# Nanobody mutations against a Streptomyces RES family NAD+ phosphorylase

This site on a RES family NAD+ phosphorylase from Streptomyces consists mostly of loops, where isoleucine, leucine and aromatic side chains lie among arginines and acidic residues. A binder has to cover the nonpolar surface without stranding charges or backbone groups that water would otherwise satisfy.

Target sequence: MTSNLPPRDPYELMDFPSVTWEDPQVAFRIHLADNEAAYFGDRGIYRFDAPHWLTGRQRYGTCYLAQSPVGAFLETLGEIRPLAAHLVNERVISELVPSEPFKIADLTDESVVGRYGIFGDLSAGDDYALTQEWGAALQQAGFQGVQYRASHHPQLNETSIALFGPAGVNRDLLKYLKDDGEPEPIYRSLLEEVRDRFDVEVIPAVAW

Starting nanobody (VHH): EVQLVESGGGLVQAGGSLRLSCVASGIFFYNEIHAWYRQPPGNERDWVATIKSRSTDYADSVKGRFTVSRDNAKNTLYLQMNSLEPEDTATYYCWDDLSEIWGQGTLVTVSS

The two are predicted to dock like this:
Amino acid sequence: MTSNLPPRDPYELMDFPSVTWEDPQVAFRIHLADNEAAYFGDRGIYRFDAPHWLTGRQRYGTCYLAQSPVGAFLETLGEIRPLAAHLVNERVISELVPSEPFKIADLTDESVVGRYGIFGDLSAGDDYALTQEWGAALQQAGFQGVQYRASHHPQLNETSIALFGPAGVNRDLLKYLKDDGEPEPIYRSLLEEVRDRFDVEVIPAVAW
Amino acid sequence: EVQLVESGGGLVQAGGSLRLSCVASGIFFYNEIHAWYRQPPGNERDWVATIKSRSTDYADSVKGRFTVSRDNAKNTLYLQMNSLEPEDTATYYCWDDLSEIWGQGTLVTVSS
């Protein structure tokens, strides 16, 4: 069985397949209402967070964005059971575009398989140590993020972006799609869509 | 109110063992990411261990000595700490990804 290898030297990755993510290409983020949408986390617990050995000023943060509202919902809440209403009510959805063009390494490009030591979908498993090493190598090779296959739901064939930036809030990097835009409550139509298409139903808050 | 409460800390001699617990109230633990961090006296909070639905991961300094586990029926996250060393002295915190909250911490002191 051939496992994906650790990343090569960043100089060998500079020609890695990429896409440009630029305005008006919108992405979606569901987050706690009290948090900023443009938050770049560095806890090292998510798939493309900086690896734990990367410390100090070089330790970057990662902001995760989905291609669609359904993608954002499924990645955030889609596997929570029971899905209590307060979990939804505590969260908002933000519709964001990049403030400048970003060069994104494309892990979903078919030409990657059989190259660079990648033999299958790097983002499919639970080996976050490996994906974090790959994110760090690609970041050092000059990519501002990675595009990856984000959903474990077979019916949703979408990509997500893990965008790299300074750890913390970076309103300079992402802007709302609408001028003067702000996060919004999770749309009722989105709740209906995930219920109907993915059997994800919000359970009303009741005294138990 | 959603709270995480760590317990099980204390004074232990080098080479000893402790088992920390983190009990959630006001929420259920789900198949999400939970983690243990520690803050040595006068230092920044450091990552110790992460548990996900089917995998665990550990800082190199604790690998082989510490084990993270979870009992969702009891809403409890555990950290089994064996072969303790003085450098393991710290306040230990649990983290719940879904609620994005920390516990209040439990102090572990390892004497030489």

All structures and rankings here are computed predictions of binding, and none comes from an experiment. Numbering runs sequentially along each chain, with no antibody scheme. Target residues are labelled as such, and all others belong to the binder.

At the start, CDR1 Y30 lies against target I80, R81, P82 and L87, and CDR2 K52 meets target Y128. In CDR3, W95 touches target R43, D97 hydrogen-bonds to target Y46, and L98 contacts target I80 and L87. Each trial mutates the reference, the best design so far, and is compared with it.

## Trial 1: K52->Y + L98->Y

With K52->Y + L98->Y, the design ranks far worse. K52 lay against target Y128, while L98 touched target I80 and L87 and made a backbone hydrogen bond to target R91. The mutant cannot be placed reliably, so its contacts cannot show which tyrosine is at fault.

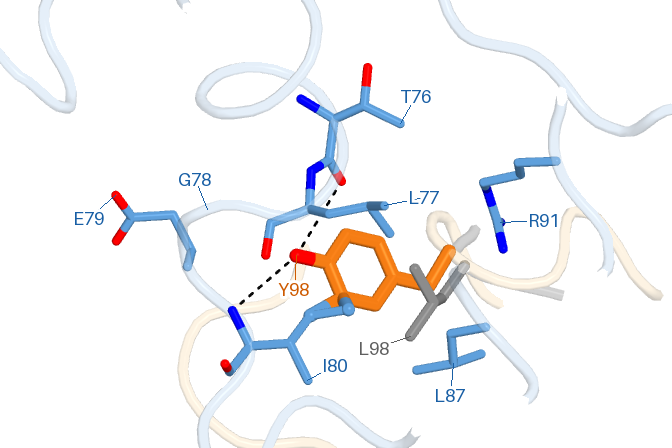
L98->Y near target L77, I80, L87 and R91, with the old side chain gray, the new one orange and the target blue. Each close-up shows one of several predicted models, with close polar atoms joined by dashes; the text goes by what most predictions agree on, which may be fewer bonds.

## Trial 2: W95->M + S99->M

W95->M + S99->M ranks better and becomes the reference. M95 keeps the tryptophan's contact with target R43, while M99, like the serine, only grazes the target. In CDR1, I27 gains target W208 and F29 gains target I80 and R81, although I33 and K52 loosen their contacts. Replacing a rigid ring with a flexible chain may let the binder settle differently, but neither mutation is isolated.

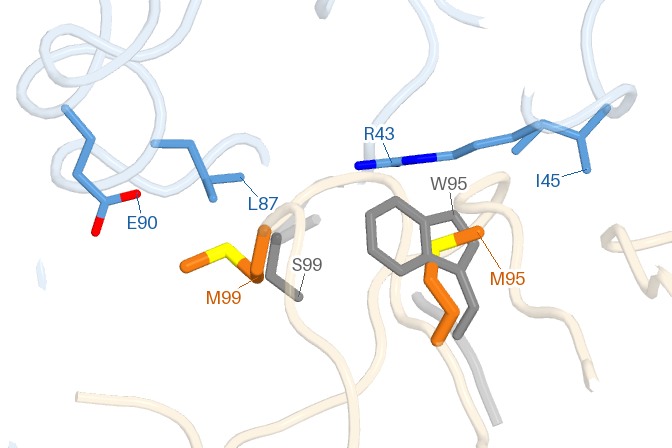
W95->M + S99->M with target R43, I45, L87 and E90.

## Trial 3: I33->Y + M95->D

The pair I33->Y + M95->D ranks far worse. In the reference, CDR1 I33 skims target I45 and Y46, and M95 rests against target R43. The mutant has no dependable pose. Crowding by tyrosine or partial burial of aspartate could be responsible, even with an arginine nearby.

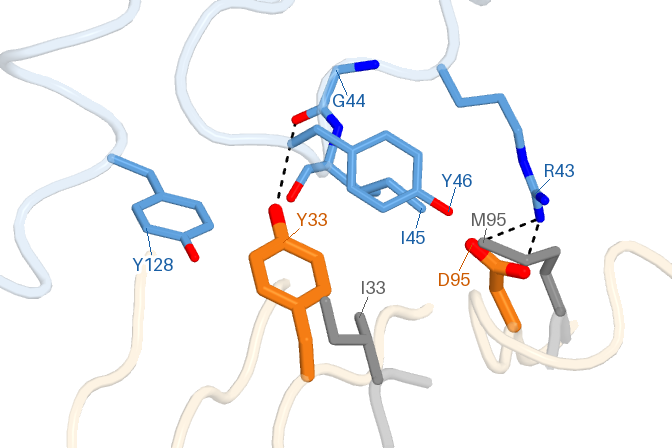
I33->Y + M95->D with target R43, I45, Y46 and Y128.

## Trial 4: Y30->E + L98->I

Y30->E + L98->I ranks about the same, and the reference stays. E30 keeps the backbone-to-backbone hydrogen bond that Y30 now makes with target R81. I98 retains target I80 and the bond to target R91, but leaves target L87. I33 and M95 gain contact with target I45 while D97 loses its salt bridge to target R43, so gains and losses may cancel.

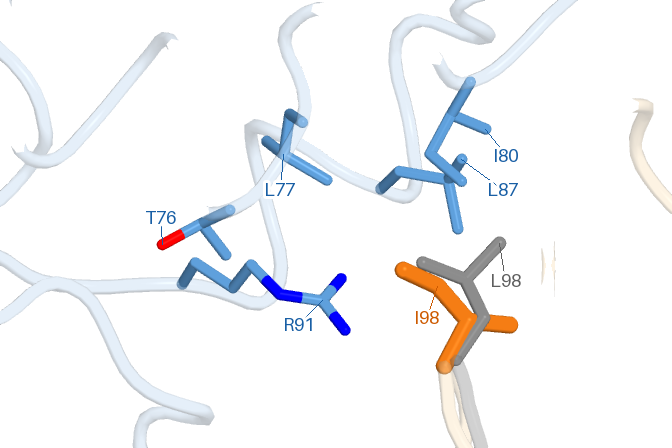
L98->I with target L77, I80, L87 and R91.

## Trial 5: Y30->F + K52->R

Y30->F + K52->R ranks better, and both mutations carry forward. F30 stays against target R81 without the backbone bond. Where K52 only brushed target Y128, R52 lies against it and hydrogen-bonds to the backbone of target I45. Neighbouring R54 also reaches target D126. Arginine's broad, flat guanidinium group suits both ring contact and hydrogen bonding, making it the likelier contributor.

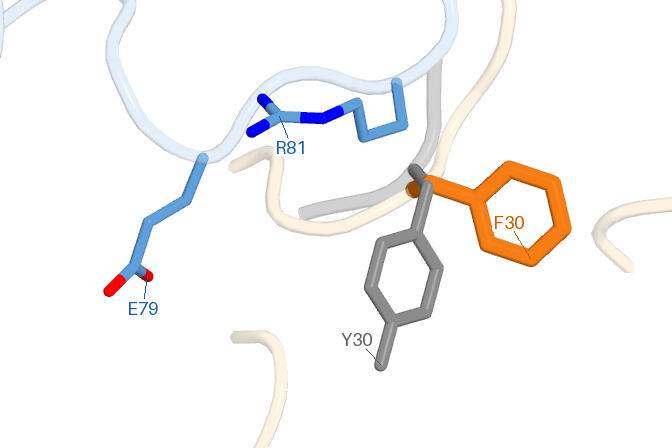
Y30->F with target E79 and R81.

## Trial 6: F30->L + R52->L

After F30->L + R52->L, the design ranks far worse. L30 has little contact left with target R81. L52 still meets target Y128, but its hydrocarbon side chain cannot bond to the backbone of target I45. N31 also loses its bond to the backbone of target E79. Nonpolar contact alone seems insufficient at 52, though weakening in CDR1 may share the blame.

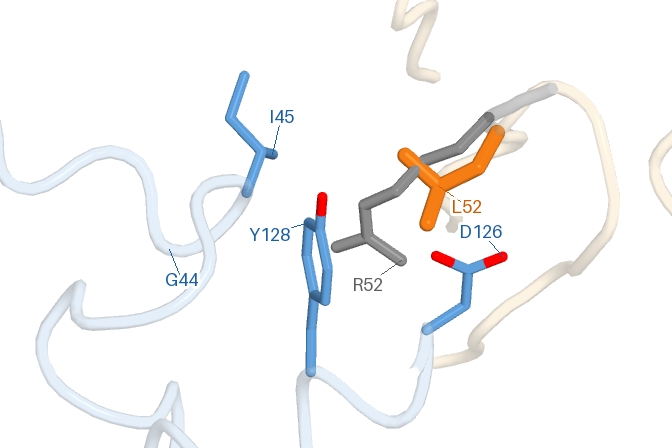
R52->L with target I45, D126 and Y128.

## Trial 7: R52->K + M99->Y

R52->K + M99->Y ranks far worse. Lysine keeps the charge and the contact with target Y128, yet loses the bond to target I45, and R54 loses its salt bridge to target D126. Y99 trades methionine's contact with target E90 for target L87 and a hydrogen bond to target H86. The losses suggest that arginine's geometry matters beyond its charge.

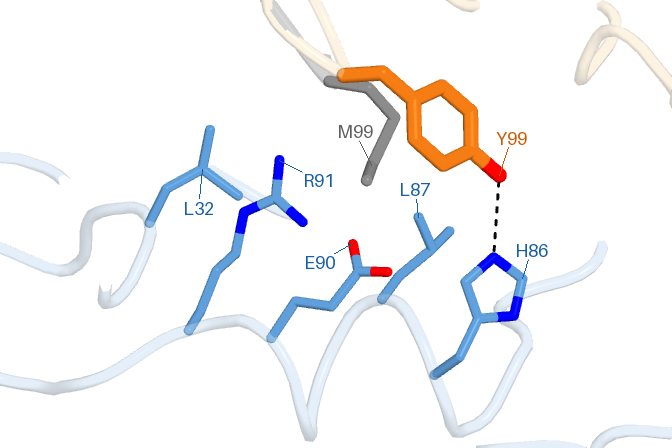
M99->Y with target H86, L87, E90 and R91.

## Trial 8: F28->Y + N31->F

The CDR1 mutations F28->Y + N31->F rank worse. F28 lay against target P82 and W208, and N31 bonded to the backbone of target E79. Neither replacement keeps a stable contact. Phenylalanine cannot donate the amide's hydrogen bond, which may help dislodge this stretch.

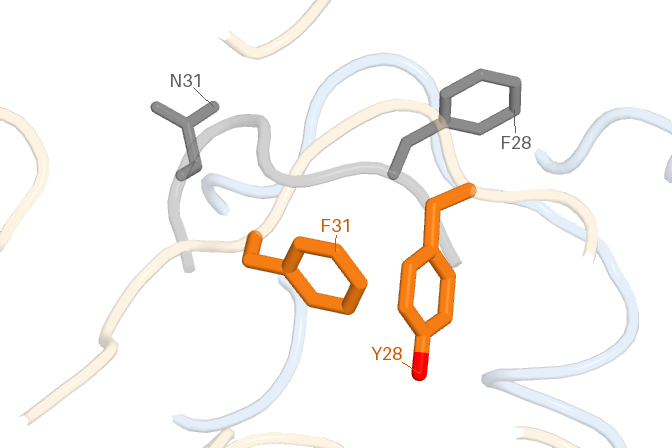
F28->Y + N31->F, with the old binder laid onto the new pose and no target residue close enough to draw.

## Trial 9: D97->S + L98->Q

With D97->S + L98->Q, the ranking is far worse. D97 formed a salt bridge with target R43, touched target I45 and hydrogen-bonded to target Y46; short, neutral serine scarcely reaches them. Q98 keeps target I80 and the backbone bond but loses target L87, putting a polar amide beside nonpolar surface. Either change could be costly.

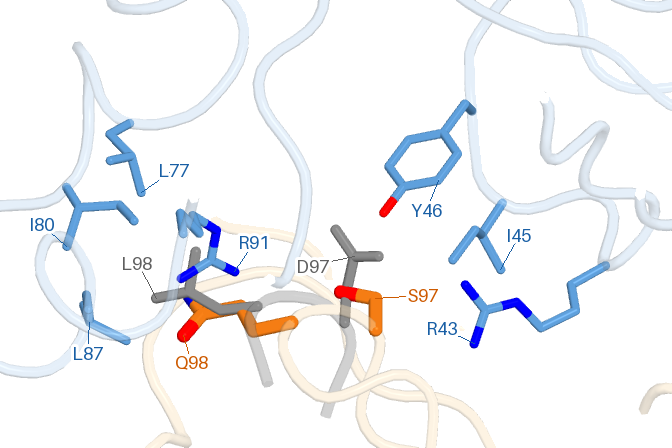
D97->S + L98->Q with target R43, I45, Y46, I80, L87 and R91.

## Trial 10: R54->S + L98->Y

R54->S + L98->Y also ranks far worse. In CDR2, the salt bridge to target D126 becomes a serine hydrogen bond. Y98 keeps target I80 and the backbone bond, but exchanges target L87 for target L77. Both designs containing Y98 fare badly, hinting at a poor fit, although each carries another mutation.

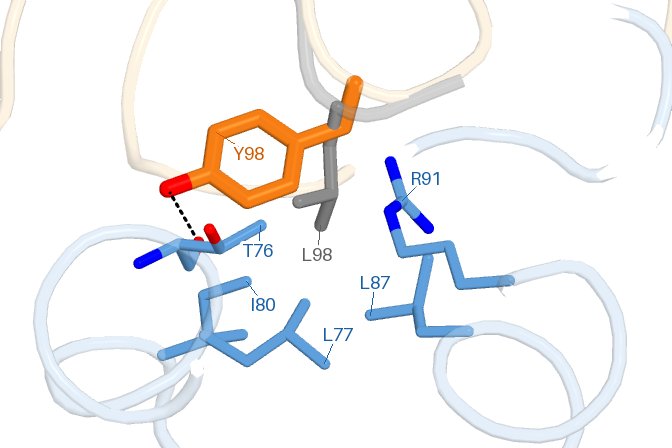
L98->Y with target L77, I80, L87 and R91.

## Trial 11: G26->Y + L98->F

The design with G26->Y + L98->F ranks worse. G26 grazed target H86, and Y26 finds no lasting partner. F98 keeps leucine's contacts and adds packing with target L77 and R91, while N31 shifts its bond from the backbone of target E79 to the side chain. These contacts do not readily explain the decline.

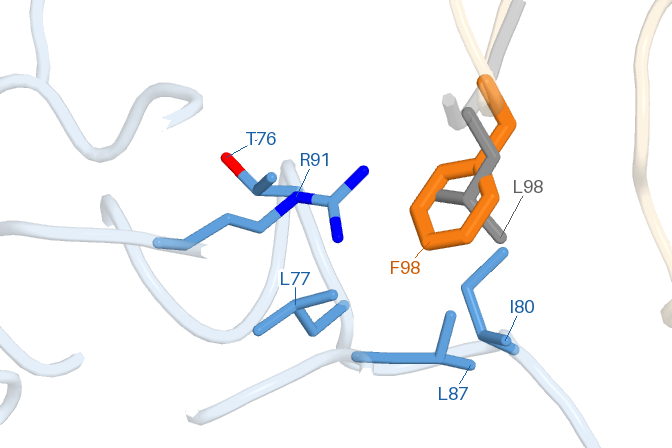
L98->F with target L77, I80, L87 and R91.

## Trial 12: S55->G + E100->P

S55->G + E100->P ranks far worse. CDR2 S55 only skimmed target D126 and Y128, whereas CDR3 E100 lay against target L32 and hydrogen-bonded to target N35. No reliable pose emerges. Proline removes the carboxylate and restricts the backbone, and glycine may loosen CDR2.

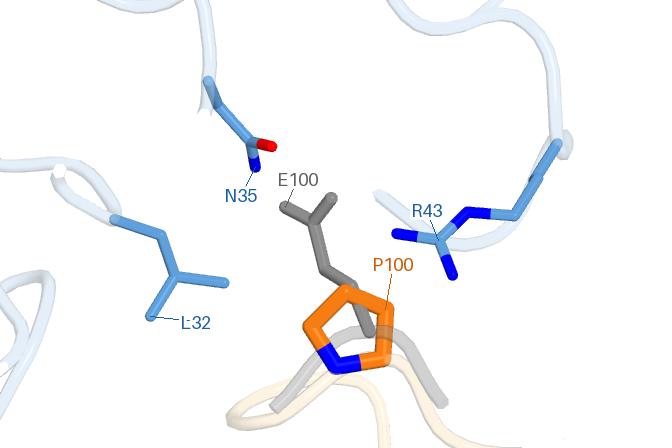
E100->P with target L32, N35 and R43.

## Trial 13: G26->Y + F30->E

G26->Y + F30->E ranks better and becomes the reference. E30 stays against target R81 and restores the backbone-to-backbone bond. Y26 now meets target W208, the chain's last residue, as do framework V2 and M99, while I27 bonds to its backbone. Both mutations appeared earlier in other pairings without a gain, so their value probably depends on context, perhaps on how CDR1 sits.

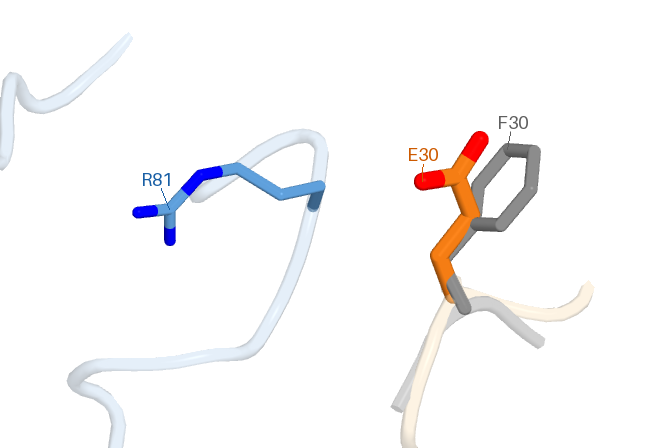
F30->E with target R81.

## Trial 14: I27->F + F29->N

The combination I27->F + F29->N ranks worse. I27 touched target P82 and W208, but F27 holds neither. F29 spanned target I80, R81, P82, A84, H86 and L87; N29 keeps only target I80 and a bond to the backbone of target P82. V2, Y26 and M99 also leave target W208, suggesting that these contacts depend on one another.

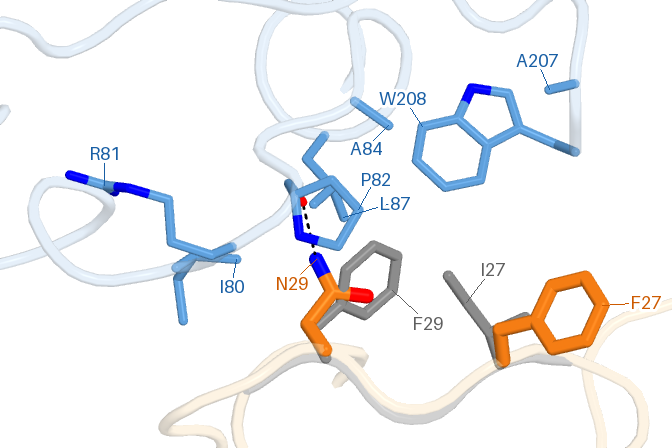
I27->F + F29->N with target I80, P82, L87 and W208.

## Trial 15: F29->P + D97->E

F29->P + D97->E ranks far worse. E97 reproduces aspartate's contacts with target R43, I45 and Y46. P29 retains only target I80, and V2, Y26 and I27 lose contacts with target W208. Proline's small ring and constrained backbone are the more evident cause, though the longer acid may also carry a cost.

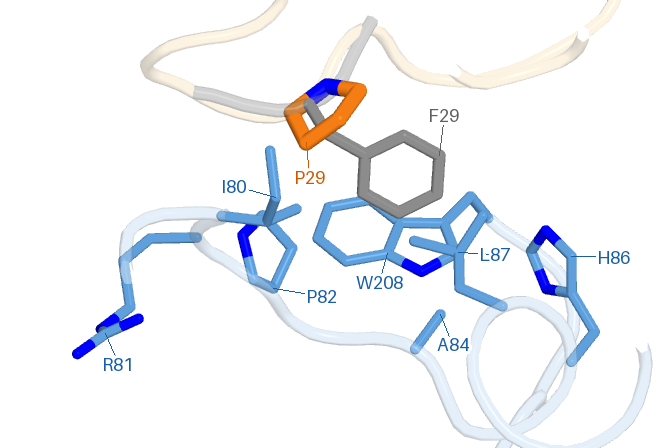
F29->P with target I80, R81, P82, L87 and W208.

## Trial 16: F29->L + E30->R

With F29->L + E30->R, the design ranks worse. Of phenylalanine's partners, L29 keeps only target I80 and P82, and I27 loses its backbone bond to target W208. R30 preserves glutamate's contacts with target R81 but brings like charges together. Reduced coverage and repulsion are both plausible costs.

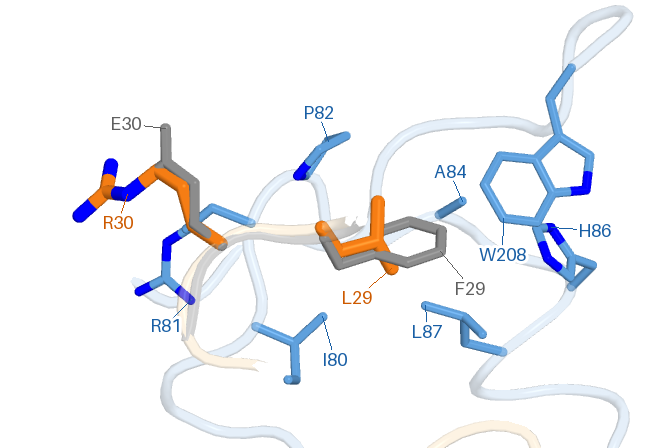
F29->L + E30->R with target I80, R81, P82 and L87.

## Trial 17: E32->D + D97->W

E32->D + D97->W ranks far worse. CDR1 D32, like the glutamate, just brushes target I80. W97 keeps contact with target I45 and a hydrogen bond to target Y46, but cannot form the salt bridge to target R43. I27 and F29 lose contacts too, so the missing charge and added bulk may disturb the wider interface.

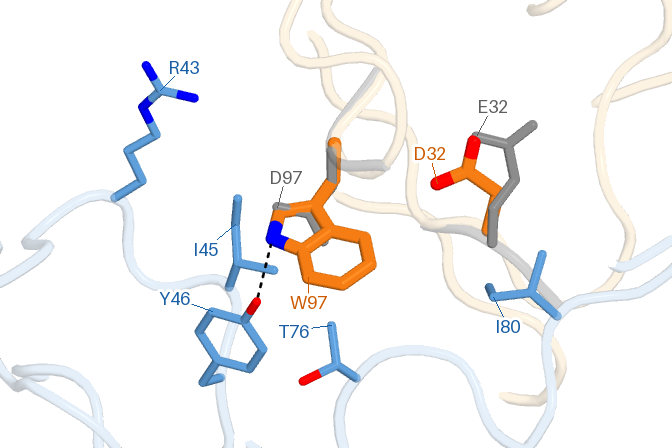
E32->D + D97->W with target R43, I45, Y46 and I80.

## Trial 18: F29->L + M95->W

F29->L + M95->W ranks worse. L29 again covers only target I80 and P82. W95 keeps target R43 but loses methionine's contact with target I45, while Y26 and I27 lose contacts with target W208. Every replacement of F29 shrinks its footprint, consistent with a need for the broad ring.

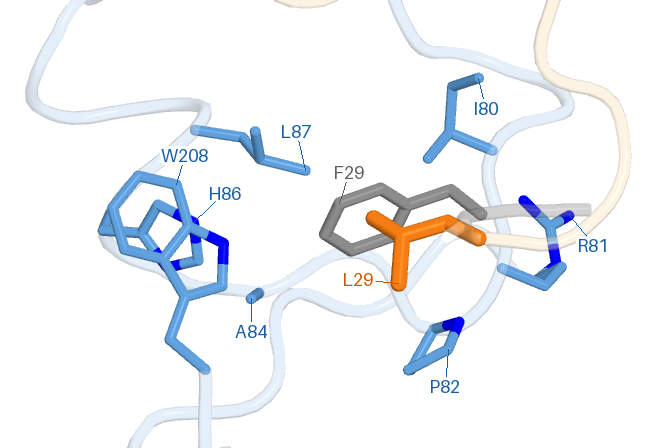
F29->L with target I80, P82, H86, L87 and W208.

## What the target favors

The overall best is the design from trial 13, which ranks far better than the start and has a confidently predicted interface. Relative to the start, it carries G26->Y + Y30->E + K52->R + W95->M + S99->M.

Final sequence: EVQLVESGGGLVQAGGSLRLSCVASYIFFENEIHAWYRQPPGNERDWVATIRSRSTDYADSVKGRFTVSRDNAKNTLYLQMNSLEPEDTATYYCMDDLMEIWGQGTLVTVSS

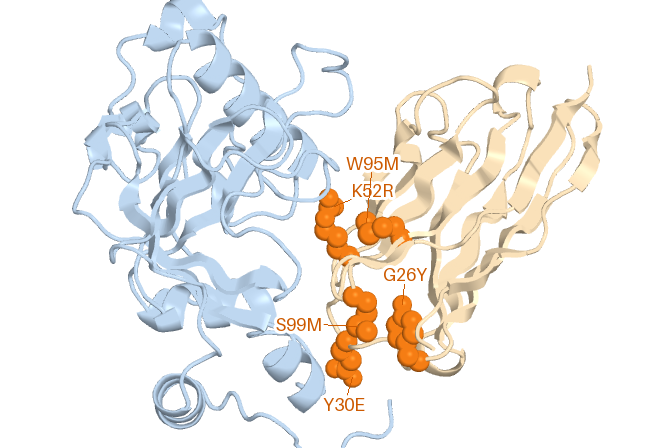
The whole final complex, with the target pale blue, the binder pale orange and side chains that differ from the start as orange spheres.

Because mutations came in pairs, preferences at single positions remain inferences. In CDR1, the predictions favor phenylalanine at 29 across the target's I80 to L87 stretch, with E30 and N31 bonding to the backbone of target R81 and E79. Y26 and I27 gather around target W208 together with V2 and M99.

In CDR2, they favor arginine at 52, linking the backbone of target I45 with target Y128, and at 54, pairing with target D126. In CDR3, they favor flexible methionine at 95 and aspartate at 97 beside target R43, I45 and Y46. Position 98 appears to suit a branched aliphatic side chain against target I80, and glutamate at 100 supplies a bond to target N35. Framework Y37 and W47 add contacts with target R43 and H52 but are never varied.

The predictions argue against smaller side chains at 29, aromatic or polar ones at 98, removing the acid at 97, replacing either CDR2 arginine, and proline at 29 or 100.